A methionine on a proline-rich loop marked one edge of this site on the target, a coenzyme Q-binding protein COQ10 START domain-containing protein from unclassified Deltaproteobacteria. The binder was an 89-residue minibinder. Nothing was measured in a lab: the structures were predicted, and each effect was judged from the computed interface.

Target sequence: MPRSVQTFEVFCSPADFQTVVLDVEKFGDFMDEVVSATIDEQTEDTLIASFVTETNIGGMQLKTEYTTKYTIKPGEVTWTLVSSPTLTKNEGRWLIEAGDDDDEAKVTYELELATNMPIPEPMQTLITDQLVKELADSFRNRAEELFG

Starting binder: GLEELKIPYKDEDGQKKSINKILKYIAKEYGEGKYDNIKDLVKDVREEVLEENKEYVNKLLDDFDVVVDKYGDDKEKMKQFFSLLFIPM

The two are predicted to dock like this:
């Protein structure tokens, strides 16, 4: 299954944007669905974090739990799934490149998801494409709020 | 509500944004318990869509019918499916 991809520009430096994407314990400050984000382990070039997301829609409480391992390089953050009761794949990448000047970045966000309840690939792709667009907007807005 | 389904989508980007709104609308109506059978909800969504949006929305709903055929009698599986719409990564 191909990854969902979104490329966008952001009015902050590449280093500042990378700080935003790695500050996982702050995700709940700008993404309401994140009710818990905990760093389990951190080294210079890796980060393992555990997340609990919740939302209520139509009186249904929707919850997802997962632990993610991030690999960190200047200008590039990738991740894979460590564990989840429901997700079987959570893989992705932030590619963070210099923009037109020092206060601008060009960012590519990639994501692939799978669950233990197989669904049609076109449906999974549609859902993941929209998630990437919404998450890219959330991270862009956060970065510009903090550094723009 | 259903008024969102009656707005014409002028381009491919508008159509893609509609996907998530349609699925979130279905999740909301399903969670509120307004339908005993989710297939009836999907039928109503198909009927409420403007003619010029129908090809795109019906294509989405054909894929969603596969999910409903497989998991639609299991409320916990449907909740798990709808949870995919809200996962930050």
């Amino acid at each position: 299954m191909p990854r969902s991809v979104q490329t966008f520009e952001v009015f902050c430096s590449p280093a500042d944007f990378q700080t935003v994407v790695l500050d996982v314990e702050k995700f709940g400050d700008f993404m309401d669905e994140v009710v818990s984000a905990t760093i389990d382990e951190q080294t210079e070039d890796t980060l393992i974090a555990s997340f609990v997301t919740e939302t209520n829609i139509g009186g249904m409480q929707l919850k997802t739990e997962y632990t993610t391992k991030y690999t960190i390089k200047p200008g590039e953050v990738t991740w894979t799934l460590v564990s989840s009761p429901t997700l079987t794949k959570n893989e992705g990448r932030w590619l963070i490149e210099a923009g037109d000047d020092d206060d601008e970045a060009k960012v590519t966000y990639e994501l692939e998801l799978a669950t233990n309840m197989p669904i049609p690939e076109p449906m999974q792709t549609l859902i993941t494409d929209q998630l990437v667009k919404e998450l890219a907007d959330s991270f862009r807005n956060r970065a510009e709020e903090l550094f723009g | 509500g259903l008024e969102e389904l009656k707005i014409p989508y002028k381009d491919e980007d508008g159509q893609k944004k509609s996907i998530n709104k349609i699925l979130k609308y279905i999740a909301k109506e399903y969670g509120e318990g307004k339908y005993d059978n989710i297939k009836d909800l999907v039928k109503d969504v198909r009927e409420e869509v403007l003619e010029e949006n129908k090809e795109y929305v019906n294509k989405l709903l054909d894929d969603f019918d596969v999910v409903v055929d497989k998991y639609g009698d299991d409320k916990e599986k449907m909740k798990q499916f709808f949870s995919l719409l809200f996962i930050p990564m």

That methionine, target Met117, met binder helices 4 and 5. Binder helix 2 lay along the target helix bearing Leu126 and Gln130, while the binder's tail reached the target's strands around Tyr66.

The first variant, Y71I, replaced a tyrosine that rested on target Met117 and hydrogen-bonded to the Pro118 backbone. In predicted binding, it matched the starting design, which remained the current lead. Isoleucine only grazed Met117, but binder Lys70 picked up target Pro118, perhaps compensating.

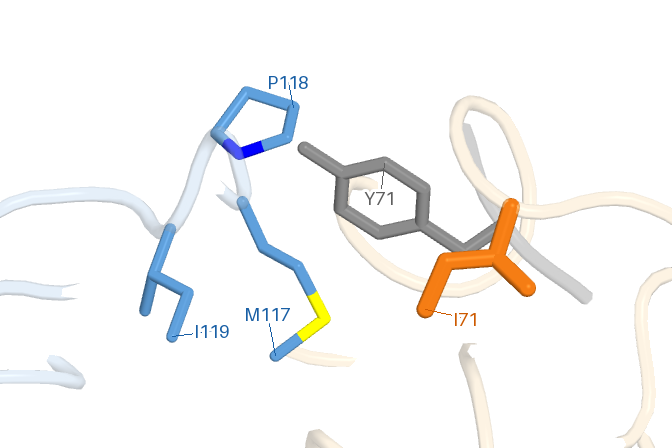
Y71I is shown with the old side chain in gray, the new one in orange, and target Met117, Pro118 and Ile119 in blue. Throughout, dashed lines are the polar contacts of just the one model drawn; the discussion ignores those that don't recur across predictions.

V66T and K70L changed a valine lying against target Pro120 and a lysine just brushing Pro118. The pair seemed neutral for modelled binding and was not kept. Both new side chains touched Pro120, and neighbouring contacts were traded, suggesting a tolerant edge.

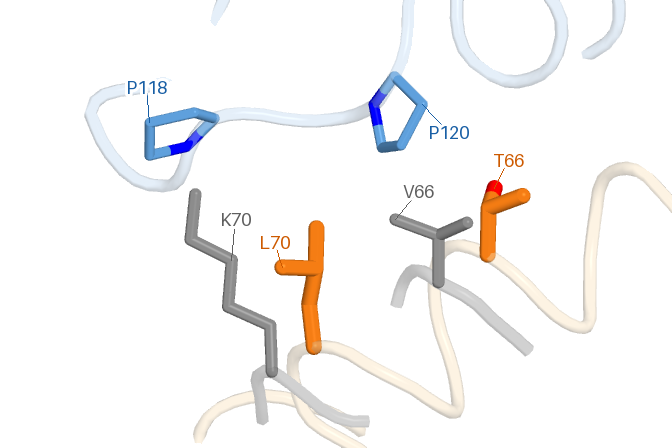
V66T and K70L are shown with target Pro118 and Pro120.

F82I removed a ring that sat against target Met60 and Leu62. The binder was predicted to underperform the current lead. Isoleucine held only Met60, and binder Lys28 and Tyr30 lost their contacts with target Ile57 and Met60. The broader ring probably spanned this hydrophobic patch better than a short, branched chain could.

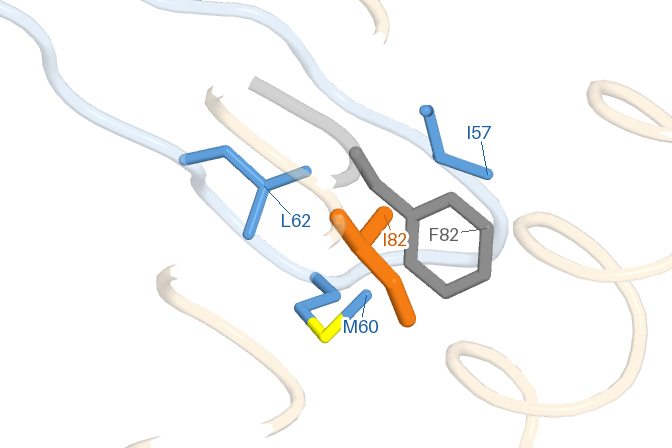
F82I is shown beside target Ile57, Met60 and Leu62.

N20F and F86Y came together. Binder Asn20 had touched target Gln130 and hydrogen-bonded to Glu134, while binder Phe86 lay on target Thr55 and Leu62. Predicted engagement with the target intensified, and this variant became the current lead. Phe20 gave up the hydrogen bond but covered target Leu126, Ile127 and Gln130, and Tyr86 added target Ile57. Binder Leu23 also reached target Ile127. Fuller burial of the target helix's nonpolar face may have helped, though neither swap was tested alone.

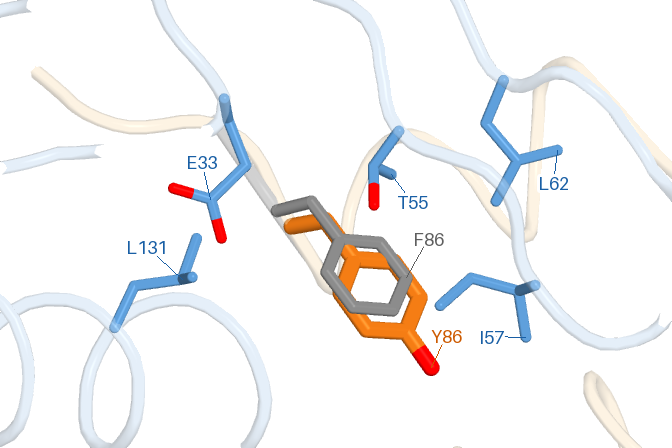
F86Y is shown among target Glu33, Thr55, Ile57, Leu62 and Leu131.

P88A trimmed a tail proline nestled among target Met31, Glu33, Val34 and Thr53, its backbone hydrogen-bonded to Tyr66. The model expected binding to hold, and proline stayed. Alanine retained only Met31 and the backbone bond, while binder Ser83 gained a hydrogen bond to the backbone of target Lys63. Backbone placement may have mattered more here than the ring.

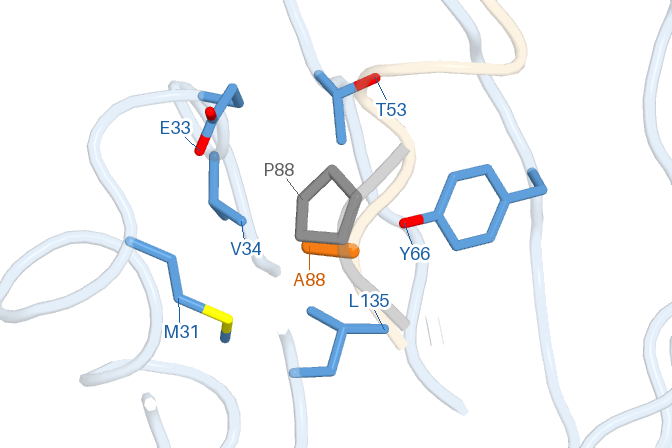
P88A is shown with target residues including Met31, Val34, Thr53 and Tyr66.

L23Y and Q80M altered a leucine on target Ile127 and a glutamine that touched target Thr86 and Met117 and hydrogen-bonded to Thr115 and Asn116. The variant's computed standing was below the current lead's. Tyr23 spread onto target Met123 and Leu126, while Met80 kept the packing without the hydrogen bonds. The bulkier tyrosine may have fitted poorly, but the pairing left the cause open.

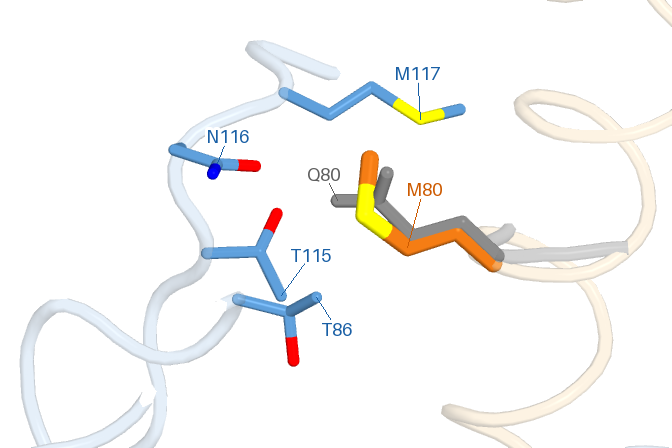
Q80M is shown with target Thr86, Thr115, Asn116 and Met117.

K17F replaced a helix 2 lysine that only skimmed target Gln130. It seemed to hurt predicted binding. The ring found no stable partner, binder Phe20 shifted from target Leu126 toward Leu131 and Glu134, and binder Leu23 left target Ile127. A hydrophobic group here apparently had little to bury against.

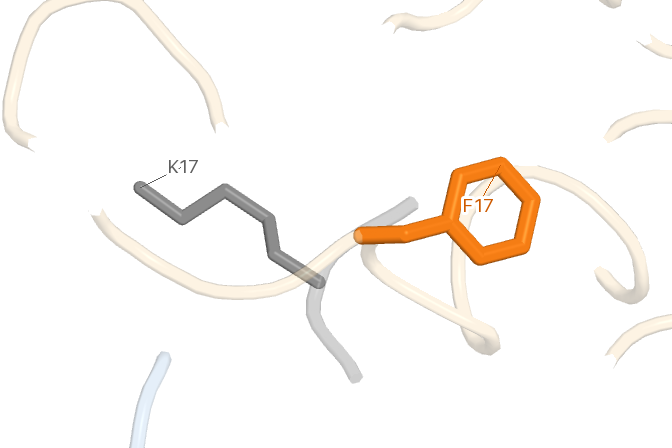
K17F is shown with the old binder laid onto the new pose and no target residue near enough to draw.

D13Y and K79N exchanged an aspartate salt-bridged to target Lys133 and a lysine lying across target Met60 and Leu62. As modelled, the binder underperformed the current lead. Asn79 kept both partners, but Tyr13 made no lasting contact, and binder Leu23 again left target Ile127. Losing the charge pair was a plausible cause, though not an isolated one.

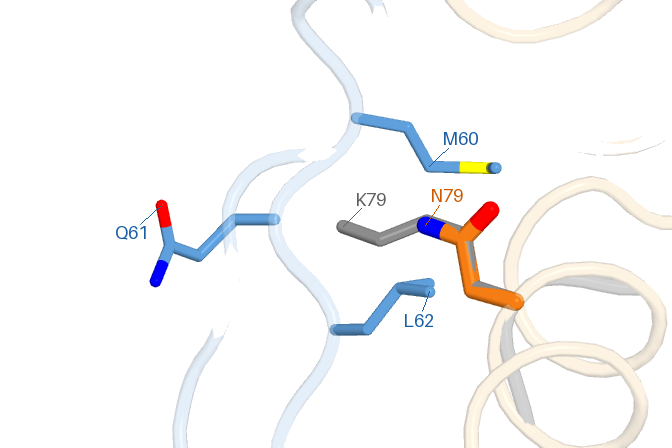
K79N is shown beside target Met60, Gln61 and Leu62.

K16E reversed the charge of a lysine lightly touching target Leu126, Asp129 and Gln130, while Q80N shortened the glutamine bonded to target Thr115 and Asn116. Engagement faded in the prediction. Glu16 had no steady partner, Asn80 barely reached target Thr86 and Met117, and binder Leu23 lost target Ile127. Shorter reach at position 80 or repulsion from target Asp129 could have contributed.

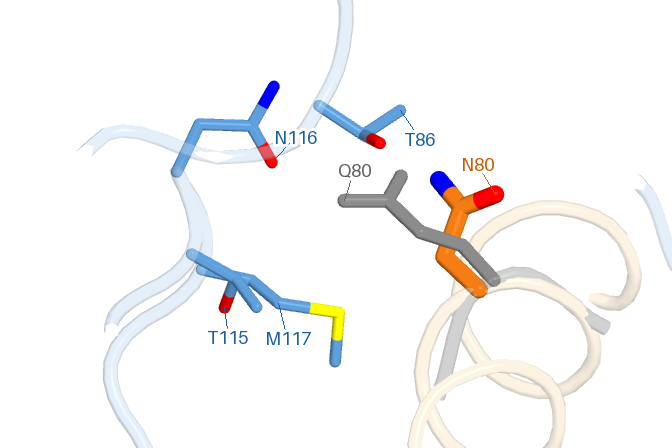
Q80N is shown with target Thr86, Thr115, Asn116 and Met117.

Y71W and F81G changed a tyrosine on target Met117 and a phenylalanine set among target Met117, Ile119, Met123 and Ile127. The model expected binding to fall sharply. Trp71 added target Asn116 and Pro118, but Gly81 scarcely reached Met117. Glycine probably left a cavity between the target's loop and helix and may have loosened its own helix, although the tryptophan's share was unknown.

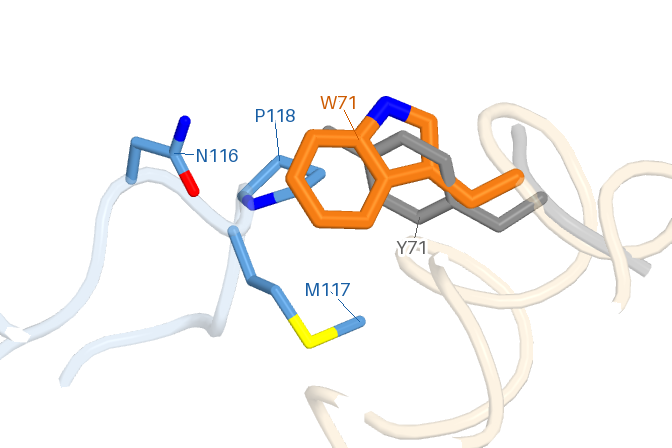
Y71W is shown against target Asn116, Met117 and Pro118.

L23M and F64K replaced the leucine on target Ile127 and a phenylalanine on target Met123. In predicted binding, the pair stood far below the current lead. Met23 still met Ile127, whereas Lys64 had no stable contact and binder Asp63 also lost Met123. Putting a charge where a ring had covered a nonpolar side chain was the likelier cause.

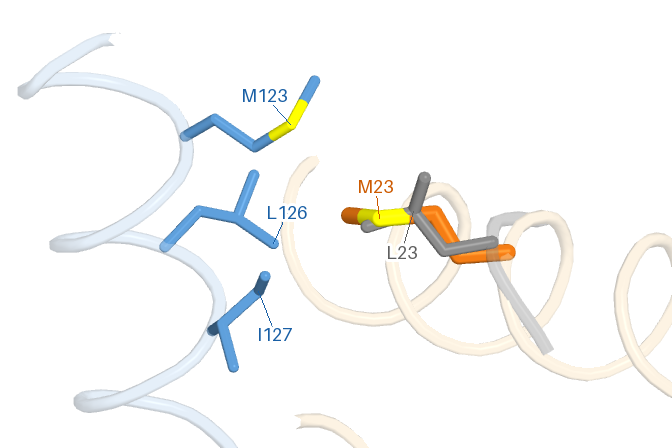
L23M is shown with target Met123, Leu126 and Ile127.

K17L and V67F swapped the lysine near target Gln130 and a valine resting on target Ile119. Together they seemed to hurt modelled binding badly. Leu17 found no partner. Phe67 touched target Met117 as well as Ile119, but binder Leu60 and Asp63 lost target Met123 and Pro120, respectively. The ring may have wedged helix 4 out of place, and removing Lys17 had already been unfavorable once.

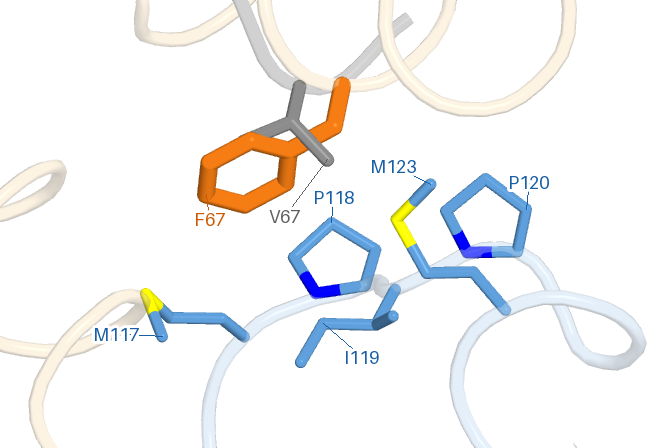
V67F is shown near target Met117, Pro118, Ile119, Pro120 and Met123.

Q80E put an acid in place of the amide bonded to target Thr115 and Asn116. The binder was predicted to perform like the current lead, and glutamine stayed. Glu80 lost both hydrogen bonds but kept target Thr86 and Met117. The bonds therefore looked dispensable, and their loss alone was unlikely to explain the earlier results with Q80M and Q80N.

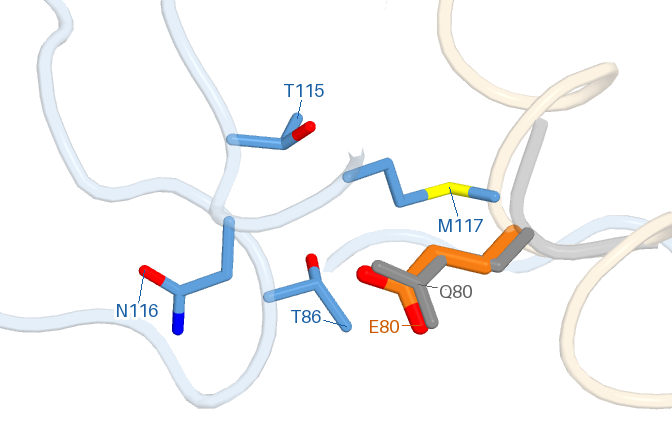
Q80E is shown with target Thr86, Thr115, Asn116 and Met117.

I19M changed a helix 2 isoleucine that leaned on target Leu126. Computed engagement intensified, and the variant became the current lead. Met19 had the same partner, while binder Phe20 moved from target Leu126 to Leu131 and binder Lys70 gained target Pro118. A flexible, unbranched chain may have suited the helix and its packing better. The contacts did not settle this, since Phe20 had shifted similarly in poorer variants.

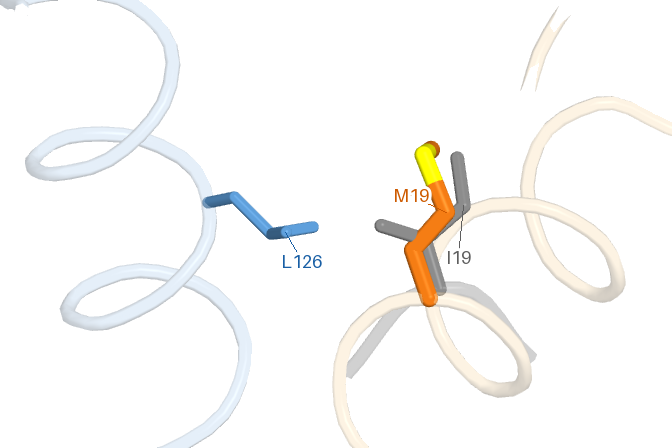
I19M is shown against target Leu126.

I7A shortened a binder loop residue with no regular target contact. The model expected binding to hold, and the swap was not kept. Alanine made no contact either, as suited a position outside the interface.

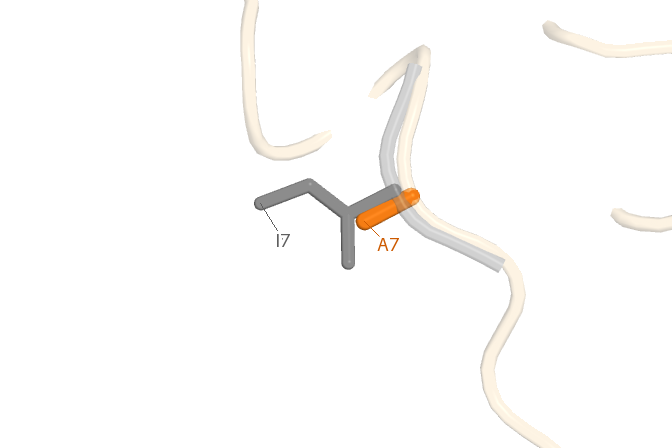
I7A is shown with no target residue close enough to draw.

K16E and M89V changed a lysine now resting on target Leu126 and the terminal methionine lodged among target Tyr66, Asn90, Leu111 and Leu113. The variant matched the current lead in the prediction and was set aside. Glu16 kept Leu126 but sat near the like charge of target Asp129. Val89 kept the methionine's partners and added a backbone hydrogen bond to target Tyr109. Each swap may have been harmless, or their effects may have cancelled.

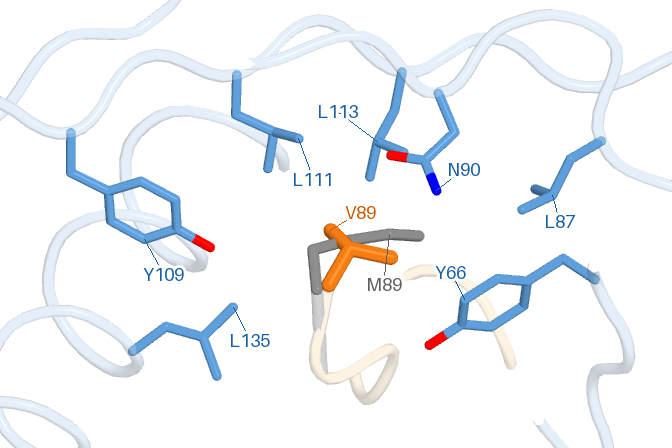
M89V is shown among target residues including Tyr66, Asn90, Tyr109, Leu111 and Leu113.

The best design overall carried I19M, N20F and F86Y, and its predicted binding was far better than the start's, with a confidently modelled interface.

Final binder: GLEELKIPYKDEDGQKKSMFKILKYIAKEYGEGKYDNIKDLVKDVREEVLEENKEYVNKLLDDFDVVVDKYGDDKEKMKQFFSLLYIPM

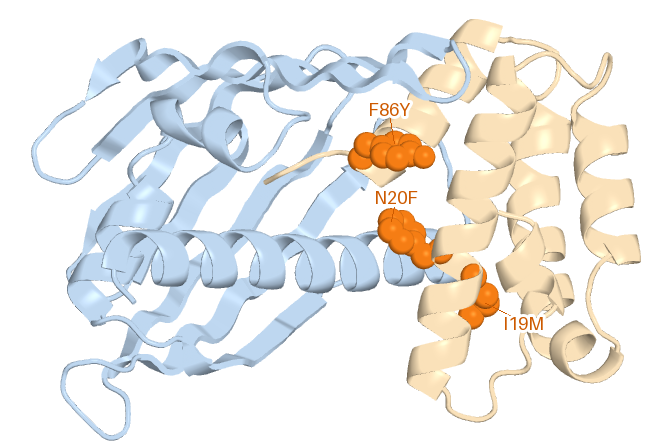
The final complex is shown with the target in pale blue, the binder in pale orange, and side chains that differ from the start as orange spheres.

The predictions favored hydrophobic cover for the target helix from Met123 to Leu131, supplied by a flexible methionine at binder position 19, phenylalanines at 20 and 64, and leucine at 23. On helix 5 they favored aromatic rings: binder Phe81 between target Met117 and Ile127, Phe82 on target Met60 and Leu62, and Tyr86 on target Thr55 and Ile57. At the rim they preferred charged residues, namely binder Lys17 and binder Asp13 opposite target Lys133, while position 80 accepted glutamine or glutamate. Binder positions 7, 66, 70, 71, 88 and 89 each tolerated a substitution.

The predictions argued against a smaller side chain at binder position 82 and a hydrophobic one at 17. Variants with glycine at 81, a charge at 64 or a bulky ring at 67 fared worst. Those three warnings, like the preferences at 13, 20, 23 and 86, rested on paired swaps.